# Changing an antibody Fv against a Paenibacillus HNH endonuclease

The target, an HNH endonuclease from Paenibacillus: MDPSEDRCECCGRSGVETTIHHLTPKEYGGVKLPTALLCIPCHRHIHHLFTNKQLIDLELTTISALQLNPAMQSFIRWIRKTPPGTIPKSRKSRNVRRRR

The starting Fv, numbered sequentially along each chain (H: heavy, L: light; unprefixed residues are the target's): VH: EVKLQESGGGLVQPGGSMKLSCVASGFTFRRADASWVRQSPEKGLEWVAEIEIKKKNYATHYAESVKGKFIISRDDSKSRLYLQMNSLRAEDTGIYYCVLLRQGQILEEYWGQGTSVTVSS VL: DIQLTQSPAFMAASPGEKVTITCSVSSSVPGGVMHWYQQKSETSPKPWIYGTSNLFSGVPVRFSGSGSGTSYSLTISSMEAEDAATYYCQQYYNNQYTFGGGTKLEIK

Modelled complex:
Amino acid sequence: MDPSEDRCECCGRSGVETTIHHLTPKEYGGVKLPTALLCIPCHRHIHHLFTNKQLIDLELTTISALQLNPAMQSFIRWIRKTPPGTIPKSRKSRNVRRRR
Amino acid sequence: EVKLQESGGGLVQPGGSMKLSCVASGFTFRRADASWVRQSPEKGLEWVAEIEIKKKNYATHYAESVKGKFIISRDDSKSRLYLQMNSLRAEDTGIYYCVLLRQGQILEEYWGQGTSVTVSS
Amino acid sequence: DIQLTQSPAFMAASPGEKVTITCSVSSSVPGGVMHWYQQKSETSPKPWIYGTSNLFSGVPVRFSGSGSGTSYSLTISSMEAEDAATYYCQQYYNNQYTFGGGTKLEIK
Repeated sequence: MDPSEDRCECCGRSGVETTIHHLTPKEYGGVKLPTALLCIPCHRHIHHLFTNKQLIDLELTTISALQLNPAMQSFIRWIRKTPPGTIPKSRKSRNVRRRR
Repeated sequence: EVKLQESGGGLVQPGGSMKLSCVASGFTFRRADASWVRQSPEKGLEWVAEIEIKKKNYATHYAESVKGKFIISRDDSKSRLYLQMNSLRAEDTGIYYCVLLRQGQILEEYWGQGTSVTVSS
Repeated sequence: DIQLTQSPAFMAASPGEKVTITCSVSSSVPGGVMHWYQQKSETSPKPWIYGTSNLFSGVPVRFSGSGSGTSYSLTISSMEAEDAATYYCQQYYNNQYTFGGGTKLEIK
């Protein structure tokens, strides 16, 4: 893993596998606009919470905007407690118990 | 300092095949989406194909005019981009450019000097 | 199936003159933006403007881009001899890139 590509720009964790997120979705003109490197959990969660149209309509097209979004803030706080590369079964079980 | 060098062009008969290559130096090839663009006096600039980086699963896209005839590929270990061209016709004649695009905070786009392809009997 | 039509196909301008090159799109696309290239004789195209209005590094500030929907423009606020070139517009939609036919700009 390239050390320059192992930090998530959303949650700030290092030593993670990263993927490329088009901050402005490609279908909304983002083809040559800025991108961000995100860990797989952060990137997946963004698309779980928001469609591409919602990202545009809510102006969630910068890292700062994503980090200030309340649902993303809750996820970031949670994922920052998860060590890089760890399968979070025990942490998932812990979180499930708190919800009961 | 960034250099893109295309090769493999030349004269080919209609129905023939040809493989183009592009080698990149002074640039981290594996971080760039790569594409081929061709230019002719009759059609001007025409995008041909794109292959995305490994982090995007090497996804490929083709212009309708070449889909099923051309195959784009890359070898990140050699910093090379390829275009296999099959069933060539006169309308495939032109200068073929290697194009690299890296996105981040700063957009980088680099073009080679081109290799000439002539499809003629 | 978008088509890009550049206007004019050819023009000449005197030093200091304002130049506007237009690129029309056959239909508006979601999130449409326009990219521009400069090409001089016997050289490959150079990336010039991206995302409608962003200049690539090294592009003189006398260049600007604007537009939306079906009409986009490249403008030179004050023509210089080095600006003589052919300019191409390009748009992305549905995993396809489409170029305009080009505008050849000469110095008077």

Nothing here has been measured: every structure and every effect on binding is a prediction.

## L:Tyr97→Ala

Is L:Tyr97→Ala predicted to harm binding? No, it is neutral, and the starting design remains the incumbent. The CDR-L3 tyrosine rests against Val31, while alanine makes no lasting contact. New contacts elsewhere, including a salt bridge from H:Glu50 to Lys26, may compensate.

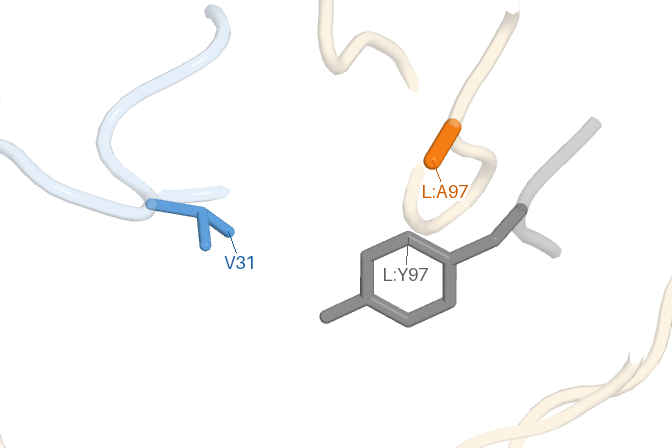
L:Tyr97→Ala beside Val31, with the old side chain gray, the new one orange and target residues blue. Dashes in these pictures mark polar contacts in a single prediction; only those that persist from model to model count as bonds in the text.

## H:Gly104→His

Tighter or looser predicted binding after H:Gly104→His? Neither, really. This CDR-H3 glycine forms a backbone hydrogen bond with Thr35, on a target strand. Histidine leans on Leu37 instead, and neighboring H:Gln103 takes over the backbone bond, which may explain the even trade.

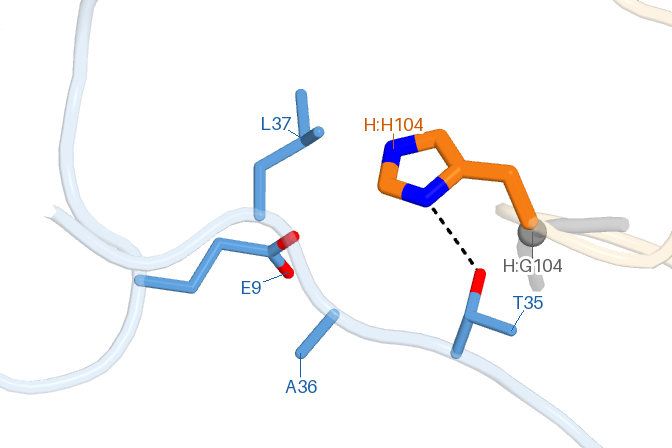
H:Gly104→His with Glu9, Thr35, Ala36 and Leu37.

## H:Lys56→Arg

Is H:Lys56→Arg something I'd regret ordering? Probably; predicted binding gets worse. The CDR-H2 lysine lies against Ile20 and hydrogen-bonds to His22. Arginine loses both interactions yet stays near the like-charged Lys26. The Fv also shifts, breaking the salt bridges from H:Arg30 and H:Arg31 to Asp2.

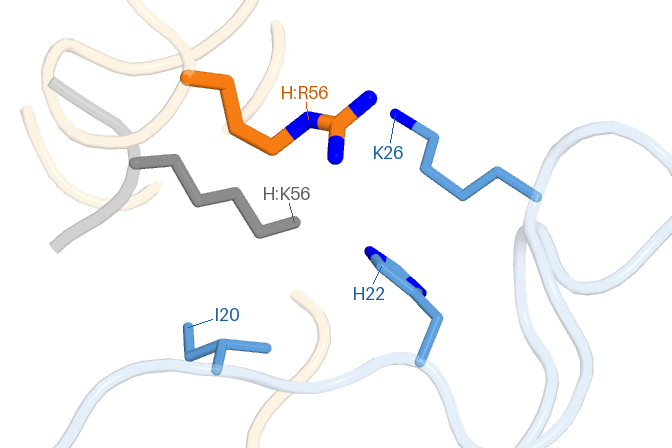
H:Lys56→Arg with Ile20, His22 and Lys26.

## H:Lys55→Arg

Would ordering H:Lys55→Arg give me a better binder? No, a far worse one by prediction, with no reliable placement on the target. This CDR-H2 lysine pairs with Glu5, hydrogen-bonds to Thr18's side chain and backbone, and touches Ile20. Arginine keeps the charge, so its broader, flatter tip may be the problem.

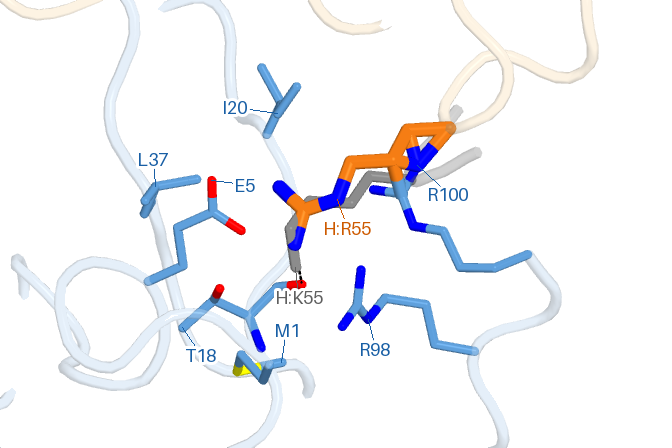
H:Lys55→Arg with nearby target residues, including Glu5, Thr18, Ile20 and Leu37.

## H:Glu52→Arg, H:Gln103→Phe and H:Leu107→Phe

Do H:Glu52→Arg, H:Gln103→Phe and H:Leu107→Phe together weaken predicted binding? Yes, greatly, leaving no credible complex. Arginine reverses a charge that pairs with Lys26. Phenylalanine cannot replace the glutamine's hydrogen bond to the Val31 backbone, and both rings add bulk beside Lys32. Any of these could be responsible.

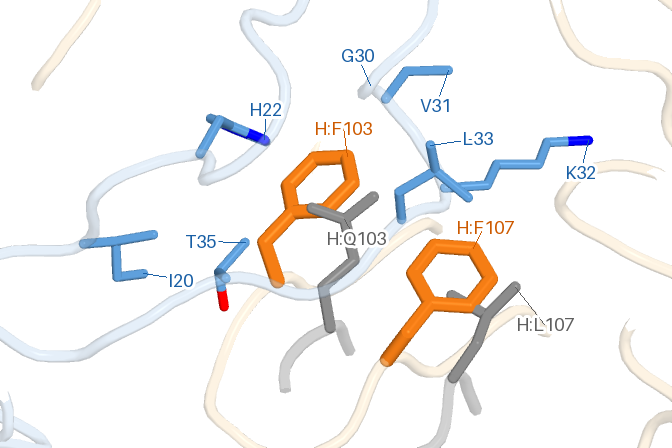
H:Gln103→Phe and H:Leu107→Phe near Val31, Lys32, Leu33 and Thr35.

## H:Gly104→Pro, L:Gly31→Ser and L:His35→Gln

How does the mutant with H:Gly104→Pro, L:Gly31→Ser and L:His35→Gln stack up against the incumbent? Far behind in predicted binding, with its position unresolved. The glycines make backbone hydrogen bonds to Thr35 and Gly29 respectively, and the histidine contacts Lys32. Proline lacks a backbone NH and stiffens loops, but its effect is not isolated here.

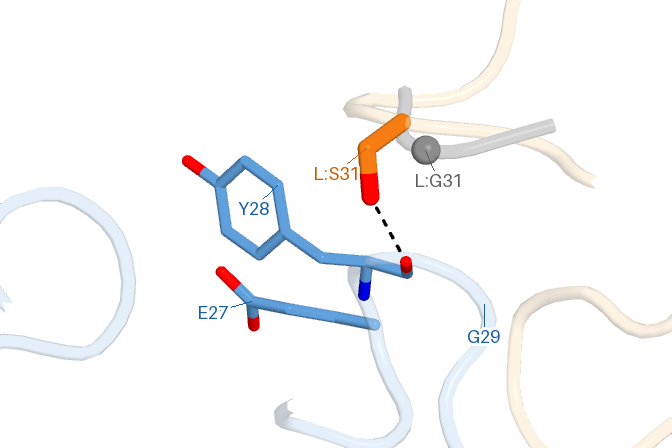
L:Gly31→Ser beside Glu27, Tyr28 and Gly29.

## L:Tyr92→Val

Is L:Tyr92→Val deleterious to predicted binding? No, it is neutral. The CDR-L3 tyrosine touches Lys26 and Val31. Valine keeps Val31 and meets Gly29 as the Fv shifts, so a smaller hydrophobic side chain seems sufficient.

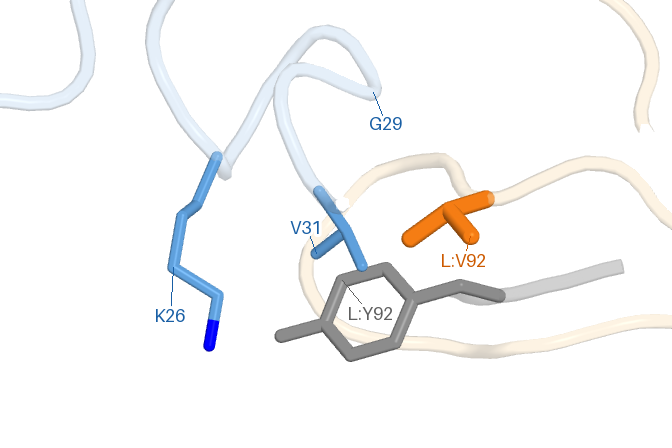
L:Tyr92→Val with Lys26, Gly29 and Val31.

## H:Lys55→Tyr, L:Gly31→Thr and L:Tyr50→Ser

Tighter or looser after H:Lys55→Tyr, L:Gly31→Thr and L:Tyr50→Ser? Much looser, the prediction says. The Fv moves, and H:Tyr55 rests on Thr19 without the lysine's bonds to Glu5 and Thr18. L:Thr31 trades Gly29 for Thr24, Tyr28 and Ile56, while framework L:Ser50 gives up the ring's contact with Leu33. The blame cannot be divided.

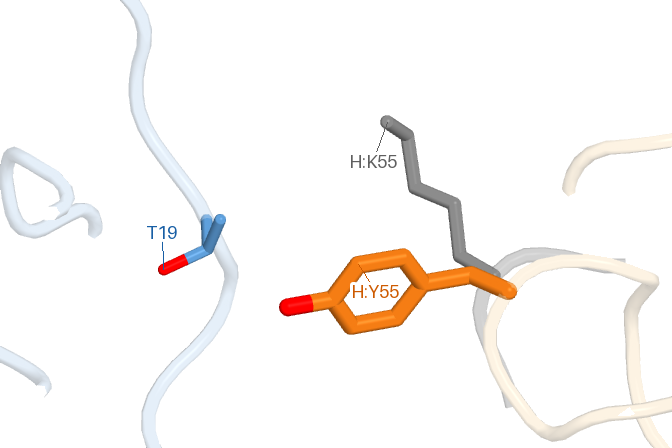
H:Lys55→Tyr near Thr19, with the old binder overlaid on the new pose.

## H:Lys55→Leu

Would I regret ordering H:Lys55→Leu? Probably; predicted binding falls sharply, and no dependable arrangement emerges. Leucine offers hydrophobic surface for Ile20 but nothing polar for Thr18 or Glu5. Taken with arginine's result, this suggests that lysine's slender chain and amino tip both matter.

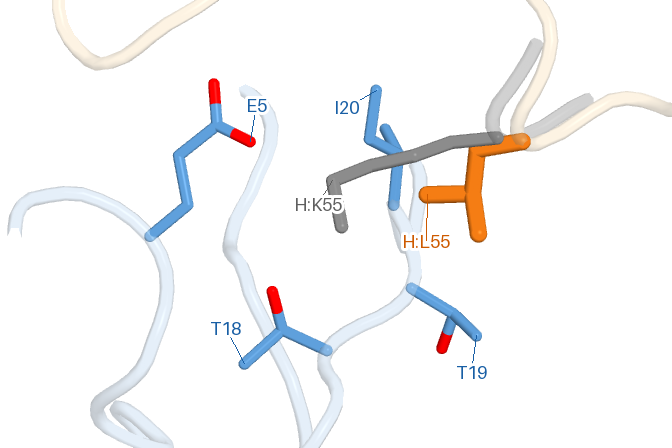
H:Lys55→Leu overlaid on the incumbent's pose, with Glu5, Thr18, Thr19 and Ile20.

## H:Lys55→Arg, H:Gly104→Ser and L:Pro30→Lys

Would combining H:Lys55→Arg, H:Gly104→Ser and L:Pro30→Lys give me a better binder? No, a worse one is predicted. Arginine holds Glu5 and Thr18's side chain but loses the backbone bond and Ile20. Serine only grazes Thr35. In CDR-L1, where proline skims Glu27 and Tyr28, lysine lies along Tyr28 and Ile56 and pairs with Asp57, possibly softening the loss seen with arginine alone.

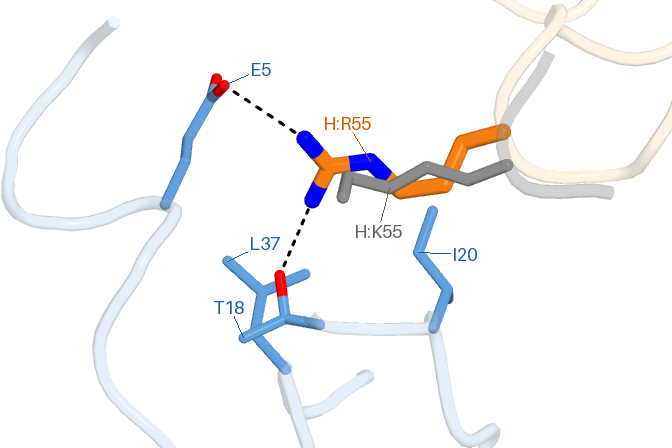
H:Lys55→Arg with Glu5, Thr18, Ile20 and Leu37.

## H:Lys55→Arg, H:Gly104→Ser and L:Gln96→Lys

Do H:Lys55→Arg, H:Gly104→Ser and L:Gln96→Lys weaken predicted binding? Yes, they do. The Fv shifts, and arginine merely brushes Thr19 and Ile20, without the lysine's polar bonds. Serine retains a hydrogen bond to Thr35, and neither residue at L:96 steadily touches the target. The contacts don't explain why this is milder than arginine alone.

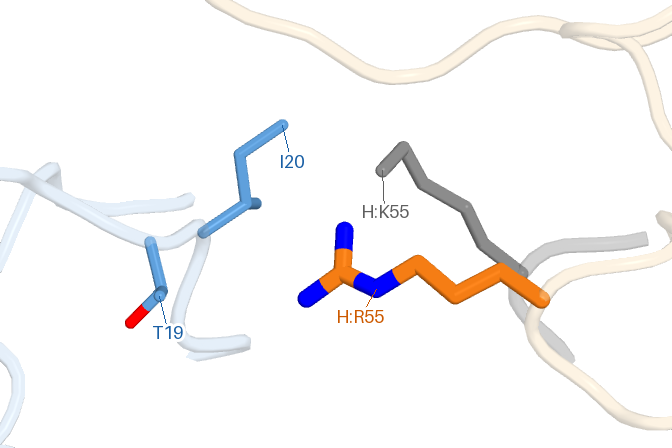
H:Lys55→Arg near Thr19 and Ile20, with the old binder overlaid on the new pose.

## H:Leu101→Phe, H:Gln103→Lys and L:Gly31→Glu

How does the mutant carrying H:Leu101→Phe, H:Gln103→Lys and L:Gly31→Glu compare with the incumbent? Far behind in predicted binding, with no trustworthy placement. Both original CDR-H3 residues contact Lys32, and the glycine bonds to Gly29. Lysine near Lys32 or glutamate near Glu27 could be repelled, but this mutant cannot single out a cause.

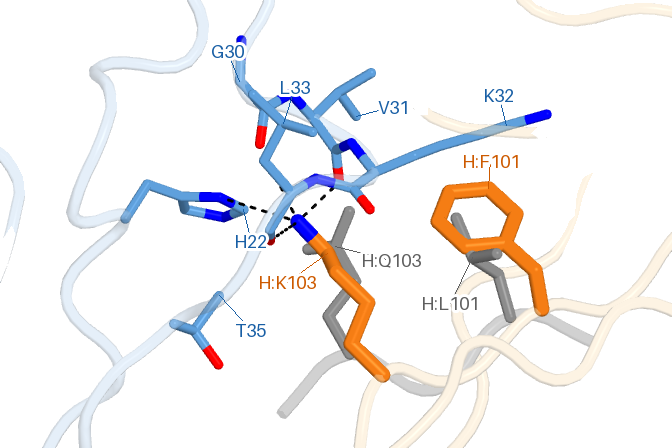
H:Gln103→Lys and H:Leu101→Phe near Val31, Lys32, Leu33 and Thr35.

## H:Gly104→Glu

Is H:Gly104→Glu expected to damage binding? Yes, severely, and the complex becomes uncertain. Histidine is tolerated at this link to Thr35, so size alone is an unlikely cause. Negative charge near the target's Glu5 and Glu9 is more plausible.

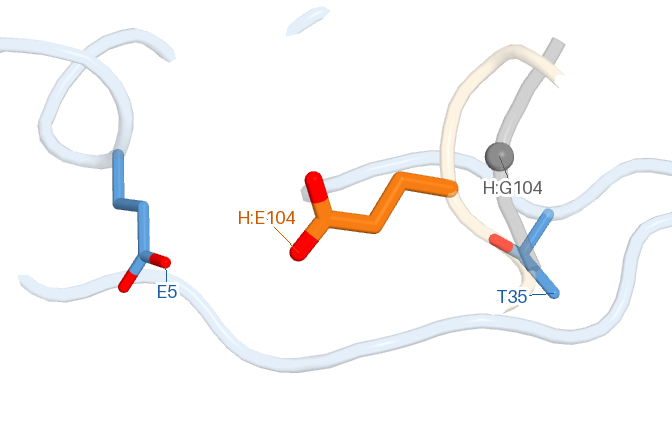
H:Gly104→Glu overlaid on the incumbent's pose, with Glu5 and Thr35.

## H:Leu101→Phe

Tighter or looser predicted binding after H:Leu101→Phe alone? Tighter, and this mutant becomes the incumbent. Like leucine, the ring lies against Lys32, but it offers a broader face to that long side chain. The gain may also come from the rest of CDR-H3: H:Gln105 now touches Glu9 and bonds to the Thr35 backbone, and H:Leu107 meets Leu33. The salt bridges from H:Glu52 to Lys26 and H:Lys55 to Glu5 disappear.

The earlier triple containing this change therefore probably suffered from H:Gln103→Lys, L:Gly31→Glu or both.

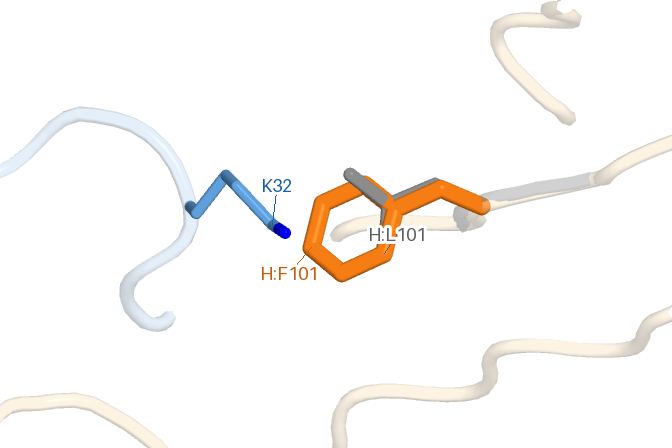
H:Leu101→Phe beside Lys32, with the old binder overlaid on the new pose.

## H:Arg31→His

Is H:Arg31→His an order I'd regret? No, it improves predicted binding and is carried forward. The CDR-H1 arginine forms salt bridges with Asp2 and Glu5, whereas histidine only skims those residues and Ser4, so local contacts don't explain the gain. It may arise at Lys32, which leaves L:His35 and L:Tyr37 for a salt bridge with H:Glu50 and contacts with H:Gln103 and L:Tyr92.

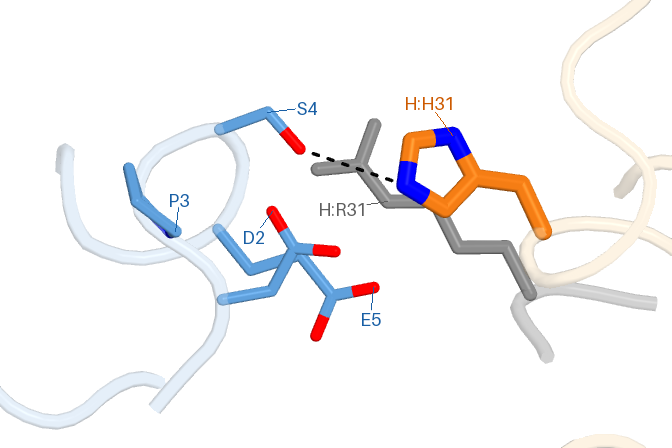
H:Arg31→His with Asp2, Pro3, Ser4 and Glu5.

## H:Leu107→Tyr

Would H:Leu107→Tyr buy me a better binder? No, a far worse one is predicted, with no convincing fit to the target. The incumbent's leucine nestles against Leu33 and Pro34. A larger ring may crowd that patch, which would also fit the earlier triple with phenylalanine here.

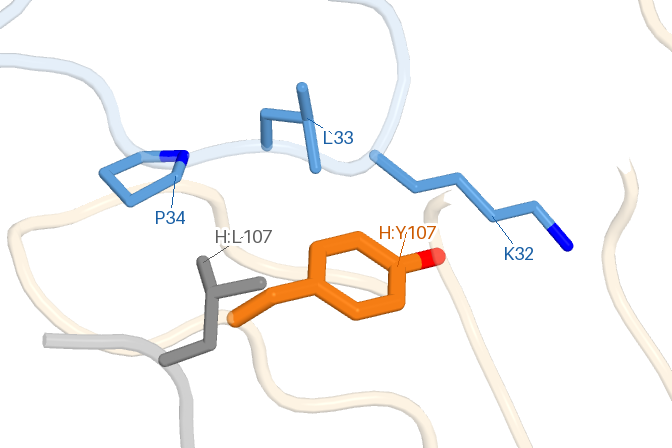
H:Leu107→Tyr with Lys32, Leu33 and Pro34.

## H:Arg30→Ser, H:Ile53→Lys and L:Pro30→Lys

Do H:Arg30→Ser, H:Ile53→Lys and L:Pro30→Lys weaken predicted binding? No, they strengthen it, and all three join the incumbent. Serine gives up the salt bridge to Asp2. Neither the isoleucine nor the proline has a steady contact by now, whereas H:Lys53 grazes Ile20 and L:Lys30 pairs with Glu27. H:His31 also settles against Glu5. The new salt bridge is an appealing explanation, but no mutant isolates it.

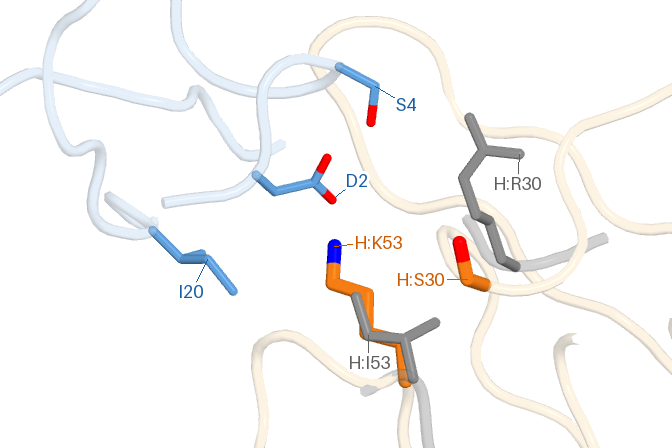
H:Arg30→Ser and H:Ile53→Lys with Asp2, Ser4 and Ile20.

## L:Val33→Ser

How does L:Val33→Ser stack up against the incumbent? Roughly level in predicted binding, so valine stays. It only brushes Gly29 from CDR-L1, and serine makes no lasting contact. L:Gly31 also loses its backbone bond to Gly29, suggesting that this edge contributes little.

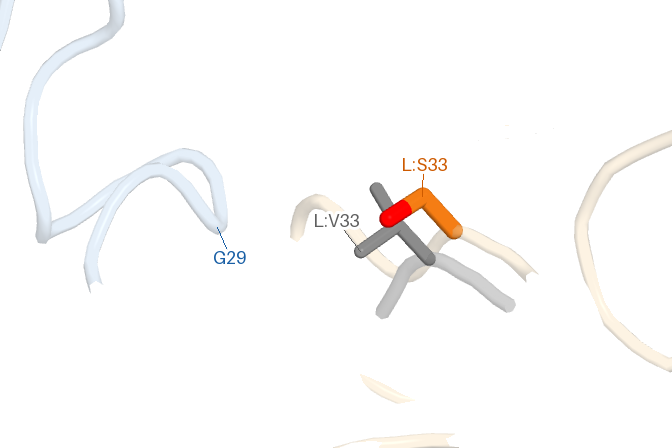
L:Val33→Ser beside Gly29.

## What this target wants

The best design carries H:Arg30→Ser, H:Arg31→His, H:Ile53→Lys, H:Leu101→Phe and L:Pro30→Lys. It is predicted to bind far better than the start, through a confidently modelled interface.

Its sequence: VH: EVKLQESGGGLVQPGGSMKLSCVASGFTFSHADASWVRQSPEKGLEWVAEIEKKKKNYATHYAESVKGKFIISRDDSKSRLYLQMNSLRAEDTGIYYCVLFRQGQILEEYWGQGTSVTVSS VL: DIQLTQSPAFMAASPGEKVTITCSVSSSVKGGVMHWYQQKSETSPKPWIYGTSNLFSGVPVRFSGSGSGTSYSLTISSMEAEDAATYYCQQYYNNQYTFGGGTKLEIK

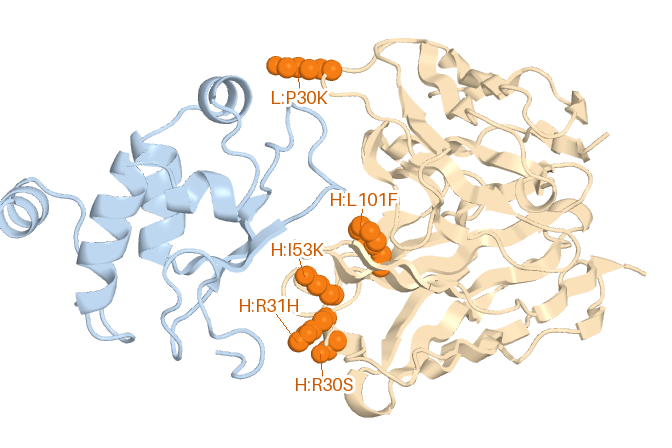
The final complex, with the target pale blue, the binder pale orange and changed side chains as orange spheres.

The predictions favor surrounding the target's Lys32 with an aromatic ring at H:101 and an acid at H:50, supported by L:Tyr92 and L:Tyr97. Those tyrosines could each be trimmed in the starting design, but were not retested. Alongside, H:Gln103, H:Gly104 and H:Gln105 hydrogen-bond to the stretch from Val31 to Thr35, and a compact leucine at H:107 covers Leu33 and Pro34.

They also favor lysine specifically at H:55, for Thr18 and Ile20, and lysine over arginine at H:56. Histidine suits H:31, and the salt bridges to Asp2 look dispensable. Lysine at L:30 supplies a partner for Glu27, though its benefit appears only in combination.

The changes to avoid, by these predictions, are replacing either of those CDR-H2 lysines, even with arginine, putting glutamate at H:104, and enlarging H:107 to tyrosine.